Interviewer: The target is a DUF5062 family protein from an unclassified Shewanella: MKKNKHDAQLFKTAIKIGLAYALKRGYSLPEIPLSDPQKAEIIYRLLVQDKLIIALPQDKEDGPQIKHRLVVWISKQLPPEHPLLN

The starting binder is a nanobody: QVKLQESGGGLVQPGESLTLSCAVSVRSGEPIAMGWYRQAPGKQREMVASILRLGYTNYLDSVKGRFTVSRDNTKNTVKLQMNSLKPEDTAIYYCNAHVLTGDGILSYWGQGTQVTVSS

Predicted complex (target, then binder):
């Protein structure tokens, strides 16, 4: 199963946890209004730099692939019985 | 270790266009967000336009449709095409970059370039 019925909720969770990670690392985000896709790009690049995820090939580095990478990343952080994984 | 160099400001008539350019020199790190802010006399500095590496943009409402921000990720340059300029666009325009480094996402500023639109 390549797509979880909770992917949208997992994505929002990944953004929340990724922002918390950035703050704990001492990273400040740009002081601009950011949409979820914009936050996801920033979080993605931070996670790649910190070697928490593997970078996408440059020719596949787009919004949907970044979203999927973050969803996979957060799915590995949650306990197996978590409602979003079932 | 990050240098920002702006160019393209000047004095123009209402309705004319200007292109601002900024070269971002980075020894270490990745510019993840680049953009332009402005500050008019007696006013707070405000974001005019920003652009992320994948091309996501944000604009100040009053410049939407008139200004276009773009970047060249190979050269790390950011440009602001300003069309249909109005006297209220008169300000010092500052290039800004947020650079992802091992120490954080750090913000760097250019020295500013004056844009004056005569009334």
């Amino acid at each position: 199963m390549k797509k979880n019925k909770h992917d949208a909720q997992l994505f929002k969770t990944a953004i929340k946890i990724g922002l918390a990670y950035a703050l704990k690392r001492g990273y400040s985000l740009p002081e601009i209004p950011l949409s979820d896709p914009q936050k996801a790009e920033i979080i993605y690049r931070l996670l790649v730099q910190d070697k928490l995820i593997i970078a996408l090939p440059q020719d596949k580095e787009d919004g949907p692939q970044i979203k999927h990478r973050l969803v996979v990343w957060i799915s590995k952080q949650l306990p197996p019985e978590h409602p979003l994984l079932n | 270790q990050v240098k920002l160099q702006e160019s393209g400001g000047g004095l123009v008539q209402p309705g004319e266009s200007l292109t601002l350019s900024c070269a971002v020199s980075v020894r270490s790190g990745e510019p993840i967000a680049m953009g332009w802010y402005r500050q008019a006399p007696g006013k707070q500095r405000e974001m005019v336009a920003s652009i992320l590496r994948l091309g996501y943009t944000n604009y100040l409402d009053s410049v939407k449709g008139r200004f276009t921000v773009s970047r060249d990720n190979t050269k790390n340059t950011v440009k602001l095409q300003m069309n249909s300029l109005k006297p209220e666009d008169t300000a010092i325009y500052y290039c800004n970059a947020h650079v992802l480094t091992g120490d954080g996402i750090l913000s760097y500023w250019g020295q500013g370039t004056q844009v004056t639109v005569s009334s």

Where do they meet?

Designer: On a patch of target helices and loops. Numbering sequentially along each chain, the binder's CDR2 loop sets L52, R53, L54 and Y56 against the target helix spanning P37 to R45. CDR1 touches target I42 and R45, while CDR3 reaches target Y27, P30, R45, L46 and Q49. Every structure and effect on binding here comes from computation, not experiment.

Interviewer: Does L54->R with D103->L compromise recognition of the target?

Designer: Yes, predicted recognition is badly compromised. Binder L54 rests against target E41 and D62, with a backbone hydrogen bond to E41, while binder D103 only grazes target Y27. Arginine might seem suited to those acids, but the candidate has no reliable pose, and either substitution could be responsible.

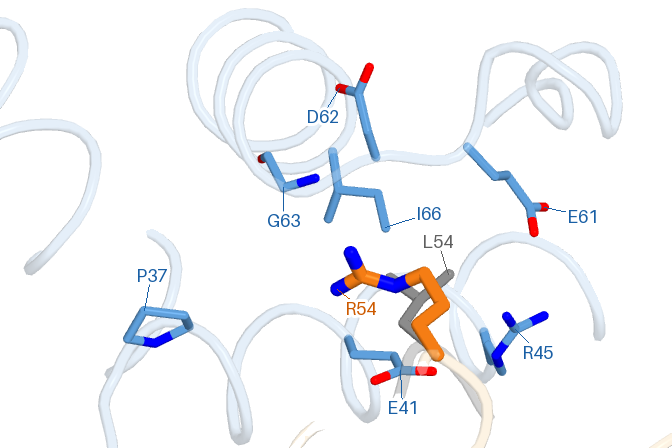
Binder L54->R near target E41 and D62, with the old side chain gray, the new one orange and target residues blue. These views use one predicted model apiece and draw its polar contacts as dashes; the description keeps to bonds found in a majority of the models.

Interviewer: What is the expected affinity change for N58->Y?

Designer: A large decrease. Binder N58 just brushes target P33 and Q38, and with tyrosine no convincing complex emerges. There may be too little room for a ring.

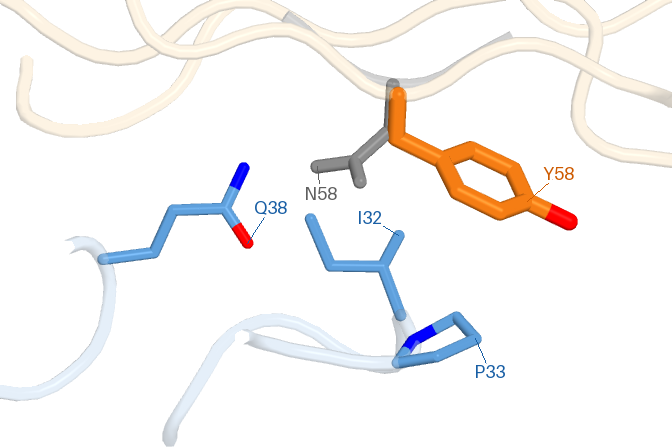
Binder N58->Y beside target I32, P33 and Q38.

Interviewer: Would you estimate that R53->Y with G104->I strengthens, weakens or preserves binding?

Designer: Weakens it greatly, by this estimate. Binder R53 lies against target R45 despite their shared positive charge, and binder G104 skims target Y27. Tyrosine would remove that repulsion, yet the pair leaves the binder's placement uncertain.

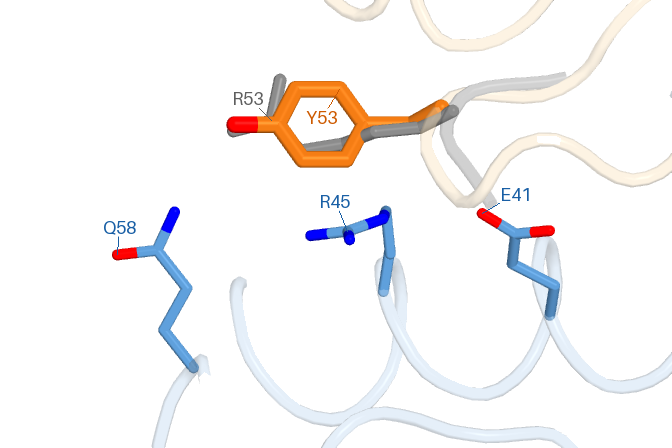
Binder R53->Y near target E41 and R45.

Interviewer: With R53->N and L54->N, is binding tightened or loosened?

Designer: Much loosened, in the prediction. Two short polar side chains may fail to reproduce the packing against target R45, E41 and D62, though there is no dependable pose to confirm that.

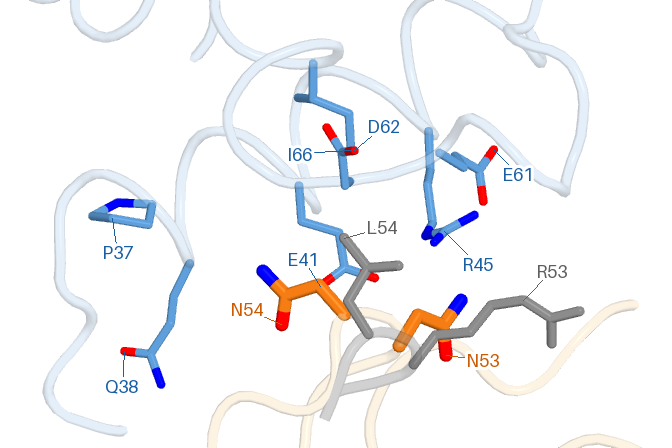
Binder R53->N and L54->N, laid onto the earlier pose, near target E41, R45 and D62.

Interviewer: Does A33->I compromise recognition?

Designer: No, predicted recognition improves. Binder A33, in CDR1, has no steady contact, whereas isoleucine reaches target P30 and I32. A larger nonpolar side chain plausibly fills space beside that hydrophobic stretch of loop. This candidate replaces the start as the working design.

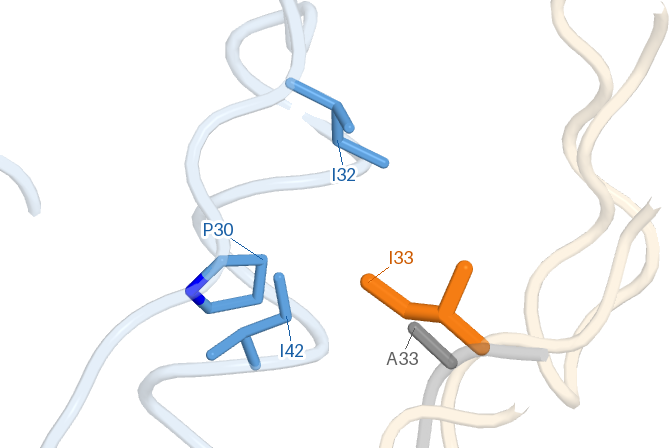
Binder A33->I with target P30, I32 and I42.

Interviewer: What affinity change is expected from L52->M with L106->V?

Designer: None to speak of. Methionine, similarly nonpolar, keeps leucine's contacts with target Q38, E41 and I42, and neither residue at binder position 106 engages steadily. Binder I32 loses its contact with target I42. The working design stays as it is.

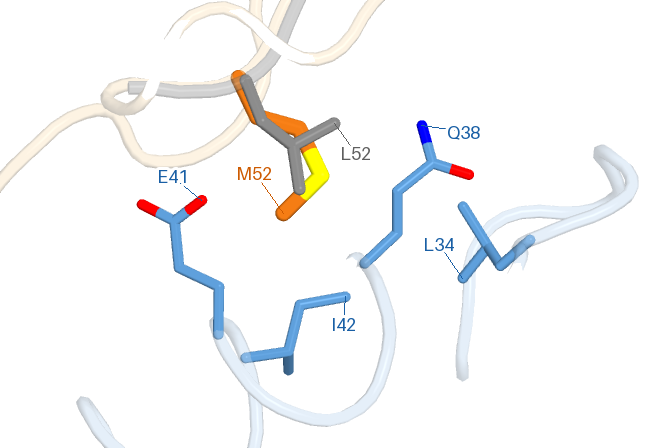
Binder L52->M among target Q38, E41 and I42.

Interviewer: What is your best estimate for Y56->R: stronger, weaker or preserved binding?

Designer: Weaker, by this estimate. Both residues lie against target P37 and Q38, so the contacts alone don't explain it. An aromatic face may suit proline better than a flexible, charged chain does.

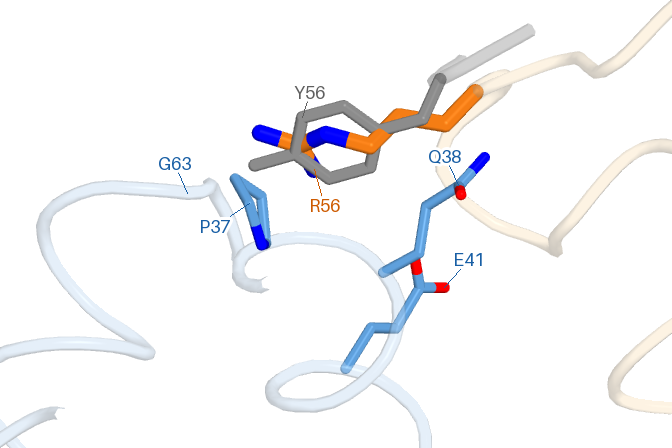
Binder Y56->R beside target P37 and Q38.

Interviewer: With S50->M and L54->Y, is binding tightened or loosened?

Designer: Loosened considerably, as modelled. Binder S50 hardly reaches target I32, while binder L54 sits against target E41, E61 and D62. Enlarging both yields no trustworthy pose, perhaps through crowding at either position.

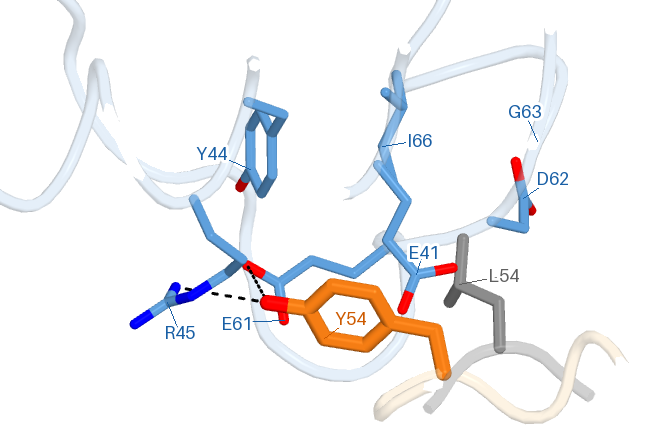
Binder L54->Y near target E41, E61 and D62.

Interviewer: Does R53->W compromise recognition?

Designer: Yes, severely, the prediction says. Tryptophan removes the like charge beside target R45, but the binder no longer docks convincingly. I infer that arginine's slender, flexible chain fits here well enough to outweigh the repulsion.

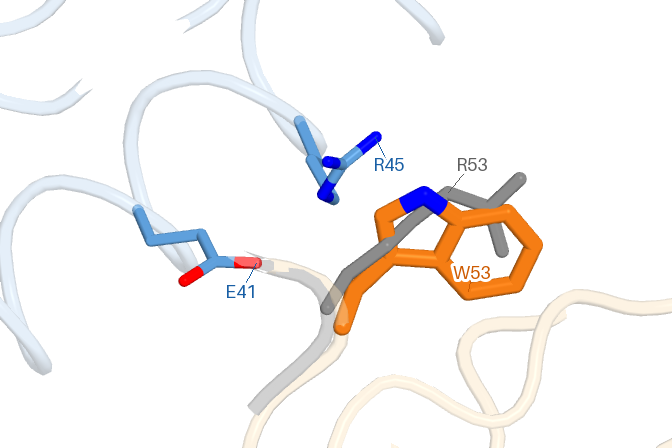
Binder R53->W with target E41 and R45.

Interviewer: What is the expected affinity change for S28->T with V99->I?

Designer: Essentially none. Neither binder position contacts the target steadily, before or after these conservative substitutions. They are not carried forward.

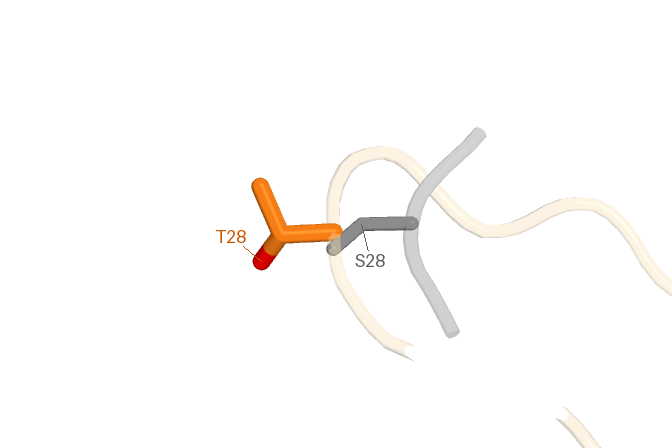
Binder S28->T, with no target residue close enough to be drawn.

Interviewer: Do you estimate that I105->R with L106->Y strengthens, weakens or preserves binding?

Designer: Strengthens it, by this estimate. In the working design, binder I105 touches target L46 and makes a backbone hydrogen bond to target S28; arginine holds no steady contact. But position 106, previously unengaged, now lays tyrosine along target G26, Y27 and S28 and hydrogen-bonds to the S28 backbone. Binder H98 also gains packing and a hydrogen bond with target Y27.

In exchange, target R45 loses its salt bridge with binder E30 and its contact with binder L100, and target Q49 loses its backbone hydrogen bond with binder T101. The new hold on the loop seems to outweigh this, though neither substitution can take sole credit. Both join A33->I in the working design.

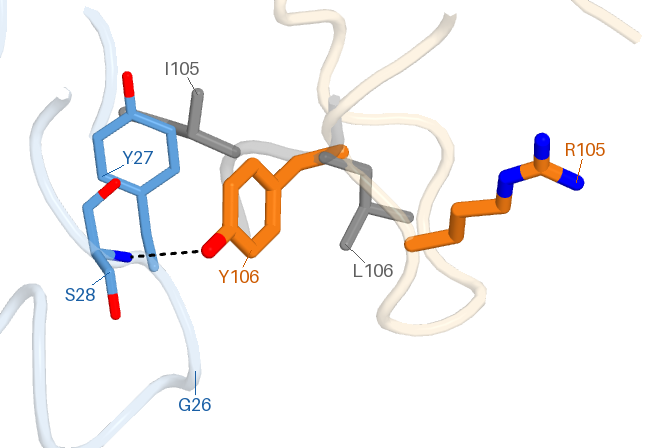
Binder I105->R and L106->Y near target G26, Y27 and S28, with the old binder laid onto the new pose.

Interviewer: With N58->K and L100->I, is binding tightened or loosened?

Designer: Sharply loosened, by the computation. Lysine keeps asparagine's contact with target I32, adding packing against target P33 and a hydrogen bond to its backbone. Isoleucine keeps leucine's contacts with target L46 and Q49, adding target Y27 and a backbone hydrogen bond to Q49. Binder I33 also reaches target I42. These gains leave the decline unexplained.

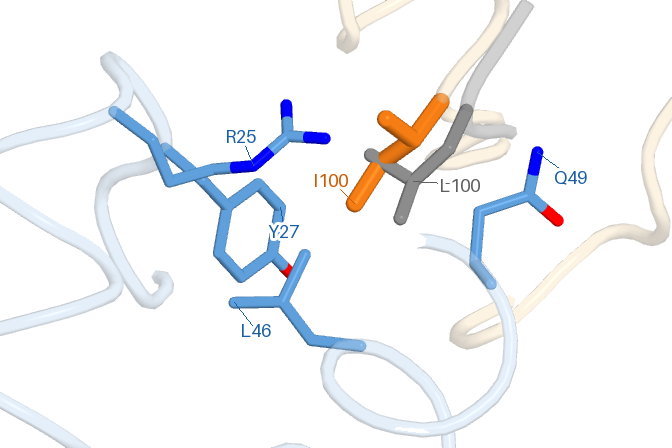
Binder L100->I among target Y27, L46 and Q49.

Interviewer: Does Y56->N compromise recognition?

Designer: Yes, predicted recognition suffers. Asparagine still touches target Q38 but loses target P37, suggesting that the ring's contact with proline matters.

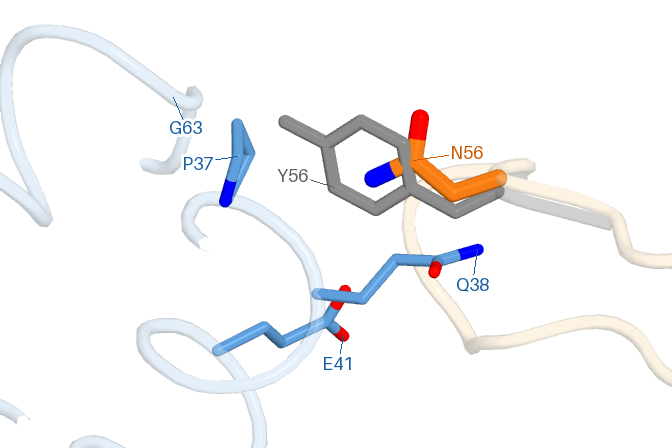
Binder Y56->N near target P37 and Q38.

Interviewer: What affinity change do you expect from Y56->P with L100->N?

Designer: A steep decrease. The pair removes both the ring against target P37 and Q38 and the nonpolar side chain against target L46 and Q49, and no reliable pose remains. Proline might also distort CDR2, but the effects cannot be separated.

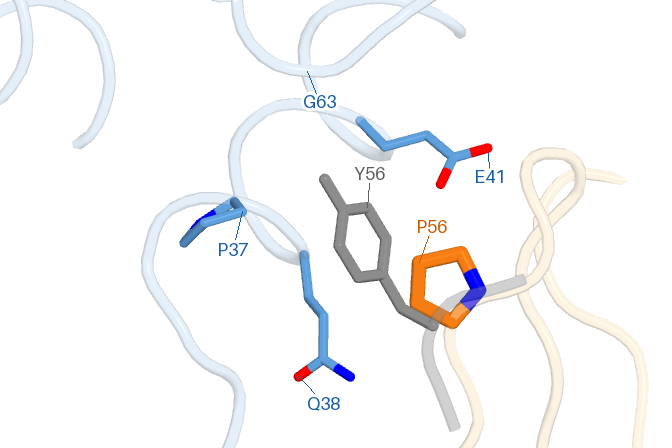
Binder Y56->P beside target P37 and Q38.

Interviewer: What is your estimate for L54->R with H98->Y: strengthened, weakened or preserved binding?

Designer: Greatly weakened, by this estimate. Binder H98 hydrogen-bonds to target Y27 and nestles against it and P30, while binder L54 meets target E41 and D62. Replacing both may disturb two parts of the interface, but the pose is too uncertain to tell.

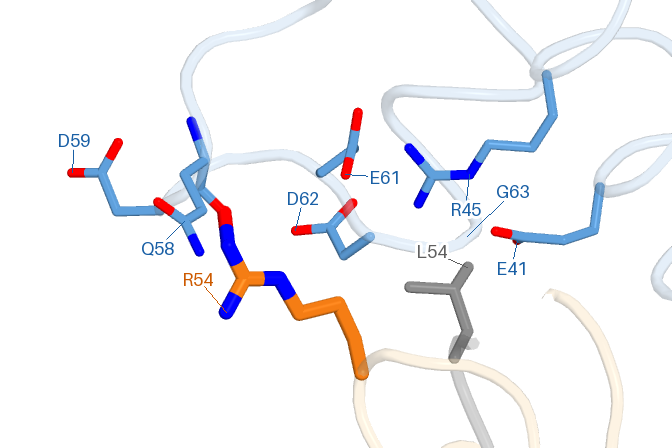
Binder L54->R with target E41, E61 and D62.

Interviewer: With L54->F alone, is binding tightened or loosened?

Designer: Loosened a great deal, as modelled. Phenylalanine is nonpolar like leucine, yet gives no credible complex. The spot beside target E41 and D62 apparently selects for size and shape as well as chemistry.

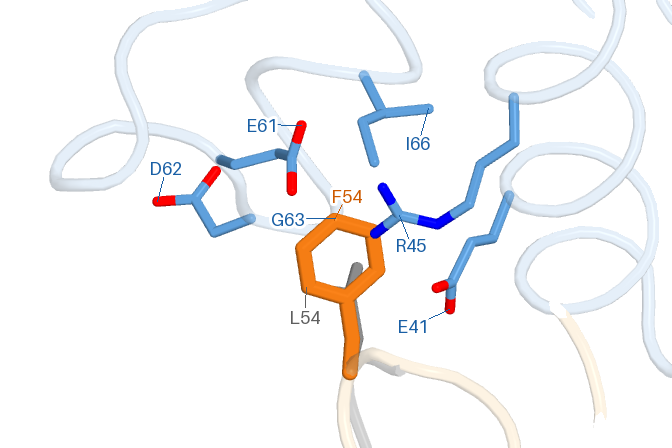
Binder L54->F, laid onto the earlier pose, near target E41 and D62.

Interviewer: Does Y56->W with Y106->F compromise recognition?

Designer: Yes, predicted recognition falls sharply. Tryptophan retains contact with target P37 and Q38. Phenylalanine touches target R25, G26 and Y27, but loses target S28 and the hydrogen bond to its backbone. Binder I33 replaces binder I32 against target I42, and binder L100 gains a backbone hydrogen bond to target Q49. The missing hydroxyl at 106 could matter, but so could the bulk at 56.

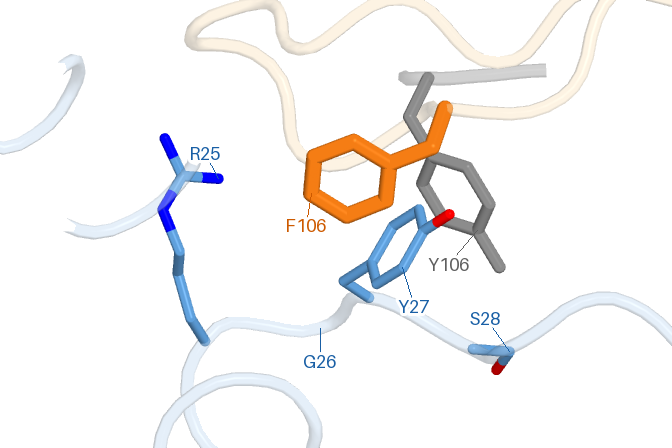
Binder Y106->F beside target R25, G26, Y27 and S28.

Interviewer: What is the expected affinity change for L54->R by itself?

Designer: A large decrease. Leucine's fit against target E41 and D62 gives way to an unresolved pose, so this substitution is damaging even without its earlier partners. Opposite charge apparently cannot replace that fit.

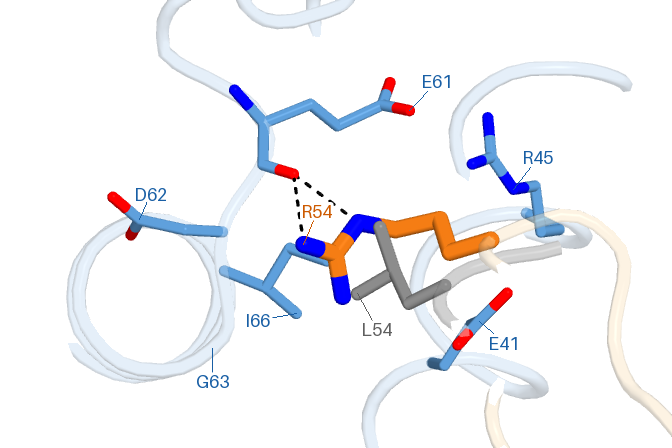
Binder L54->R near target E41, D62 and I66.

Interviewer: Would you estimate that Y56->E strengthens, weakens or preserves binding?

Designer: Weakens it substantially, by this estimate. Like asparagine, glutamate keeps target Q38 and loses target P37. Its heavier penalty may reflect a negative charge brought near target E41.

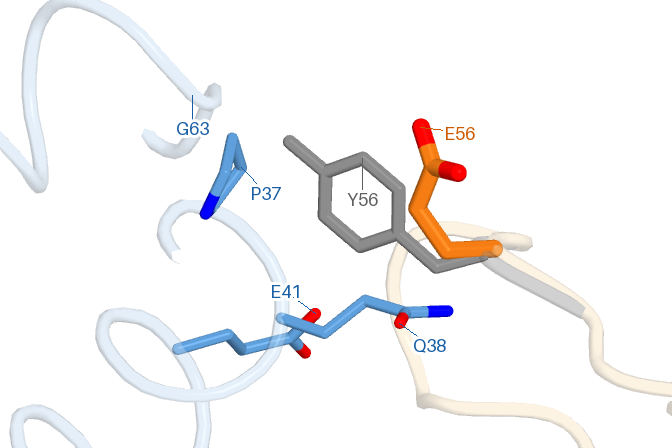
Binder Y56->E with target P37, Q38 and E41.

Interviewer: Which design comes out best overall?

Designer: The one carrying A33->I, I105->R and L106->Y. It is predicted to bind far better than the start, with a confidently modelled interface.

Its sequence is: QVKLQESGGGLVQPGESLTLSCAVSVRSGEPIIMGWYRQAPGKQREMVASILRLGYTNYLDSVKGRFTVSRDNTKNTVKLQMNSLKPEDTAIYYCNAHVLTGDGRYSYWGQGTQVTVSS

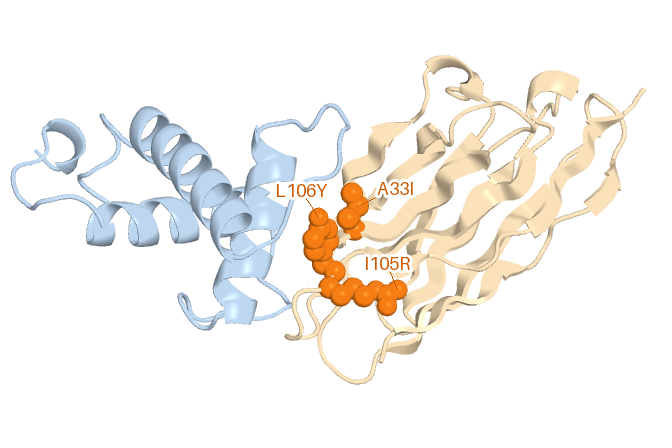
The whole final complex, with the target pale blue, the binder pale orange and side chains that differ from the start as orange spheres.

Interviewer: So what does this target want from a binder?

Designer: The predictions favor keeping CDR2 fitted to the helix. That means binder leucine at 54 against target E41 and D62, tyrosine at 56 against target P37 and Q38, and arginine at 53 despite target R45. In the final design, both 53 and 54 make backbone hydrogen bonds to target E41. Binder position 52 appears to accept leucine or methionine.

In CDR3, they favor binder H98 against target Y27 and P30, binder L100 against target L46 and Q49, and the R105 and Y106 pair, whose tyrosine offers both a ring and a hydrogen bond to the target loop. Binder I32 covers target I42 and R45, while binder M47 and N58 meet target I32. Isoleucine is also favored at binder position 33, although its initial contacts are not steady features of the final interface.

They disfavor arginine or phenylalanine at binder position 54, tryptophan at 53, tyrosine at 58, and charged or small polar residues at 56. On this surface, shape appears to count for more than matching charges or simply adding contacts.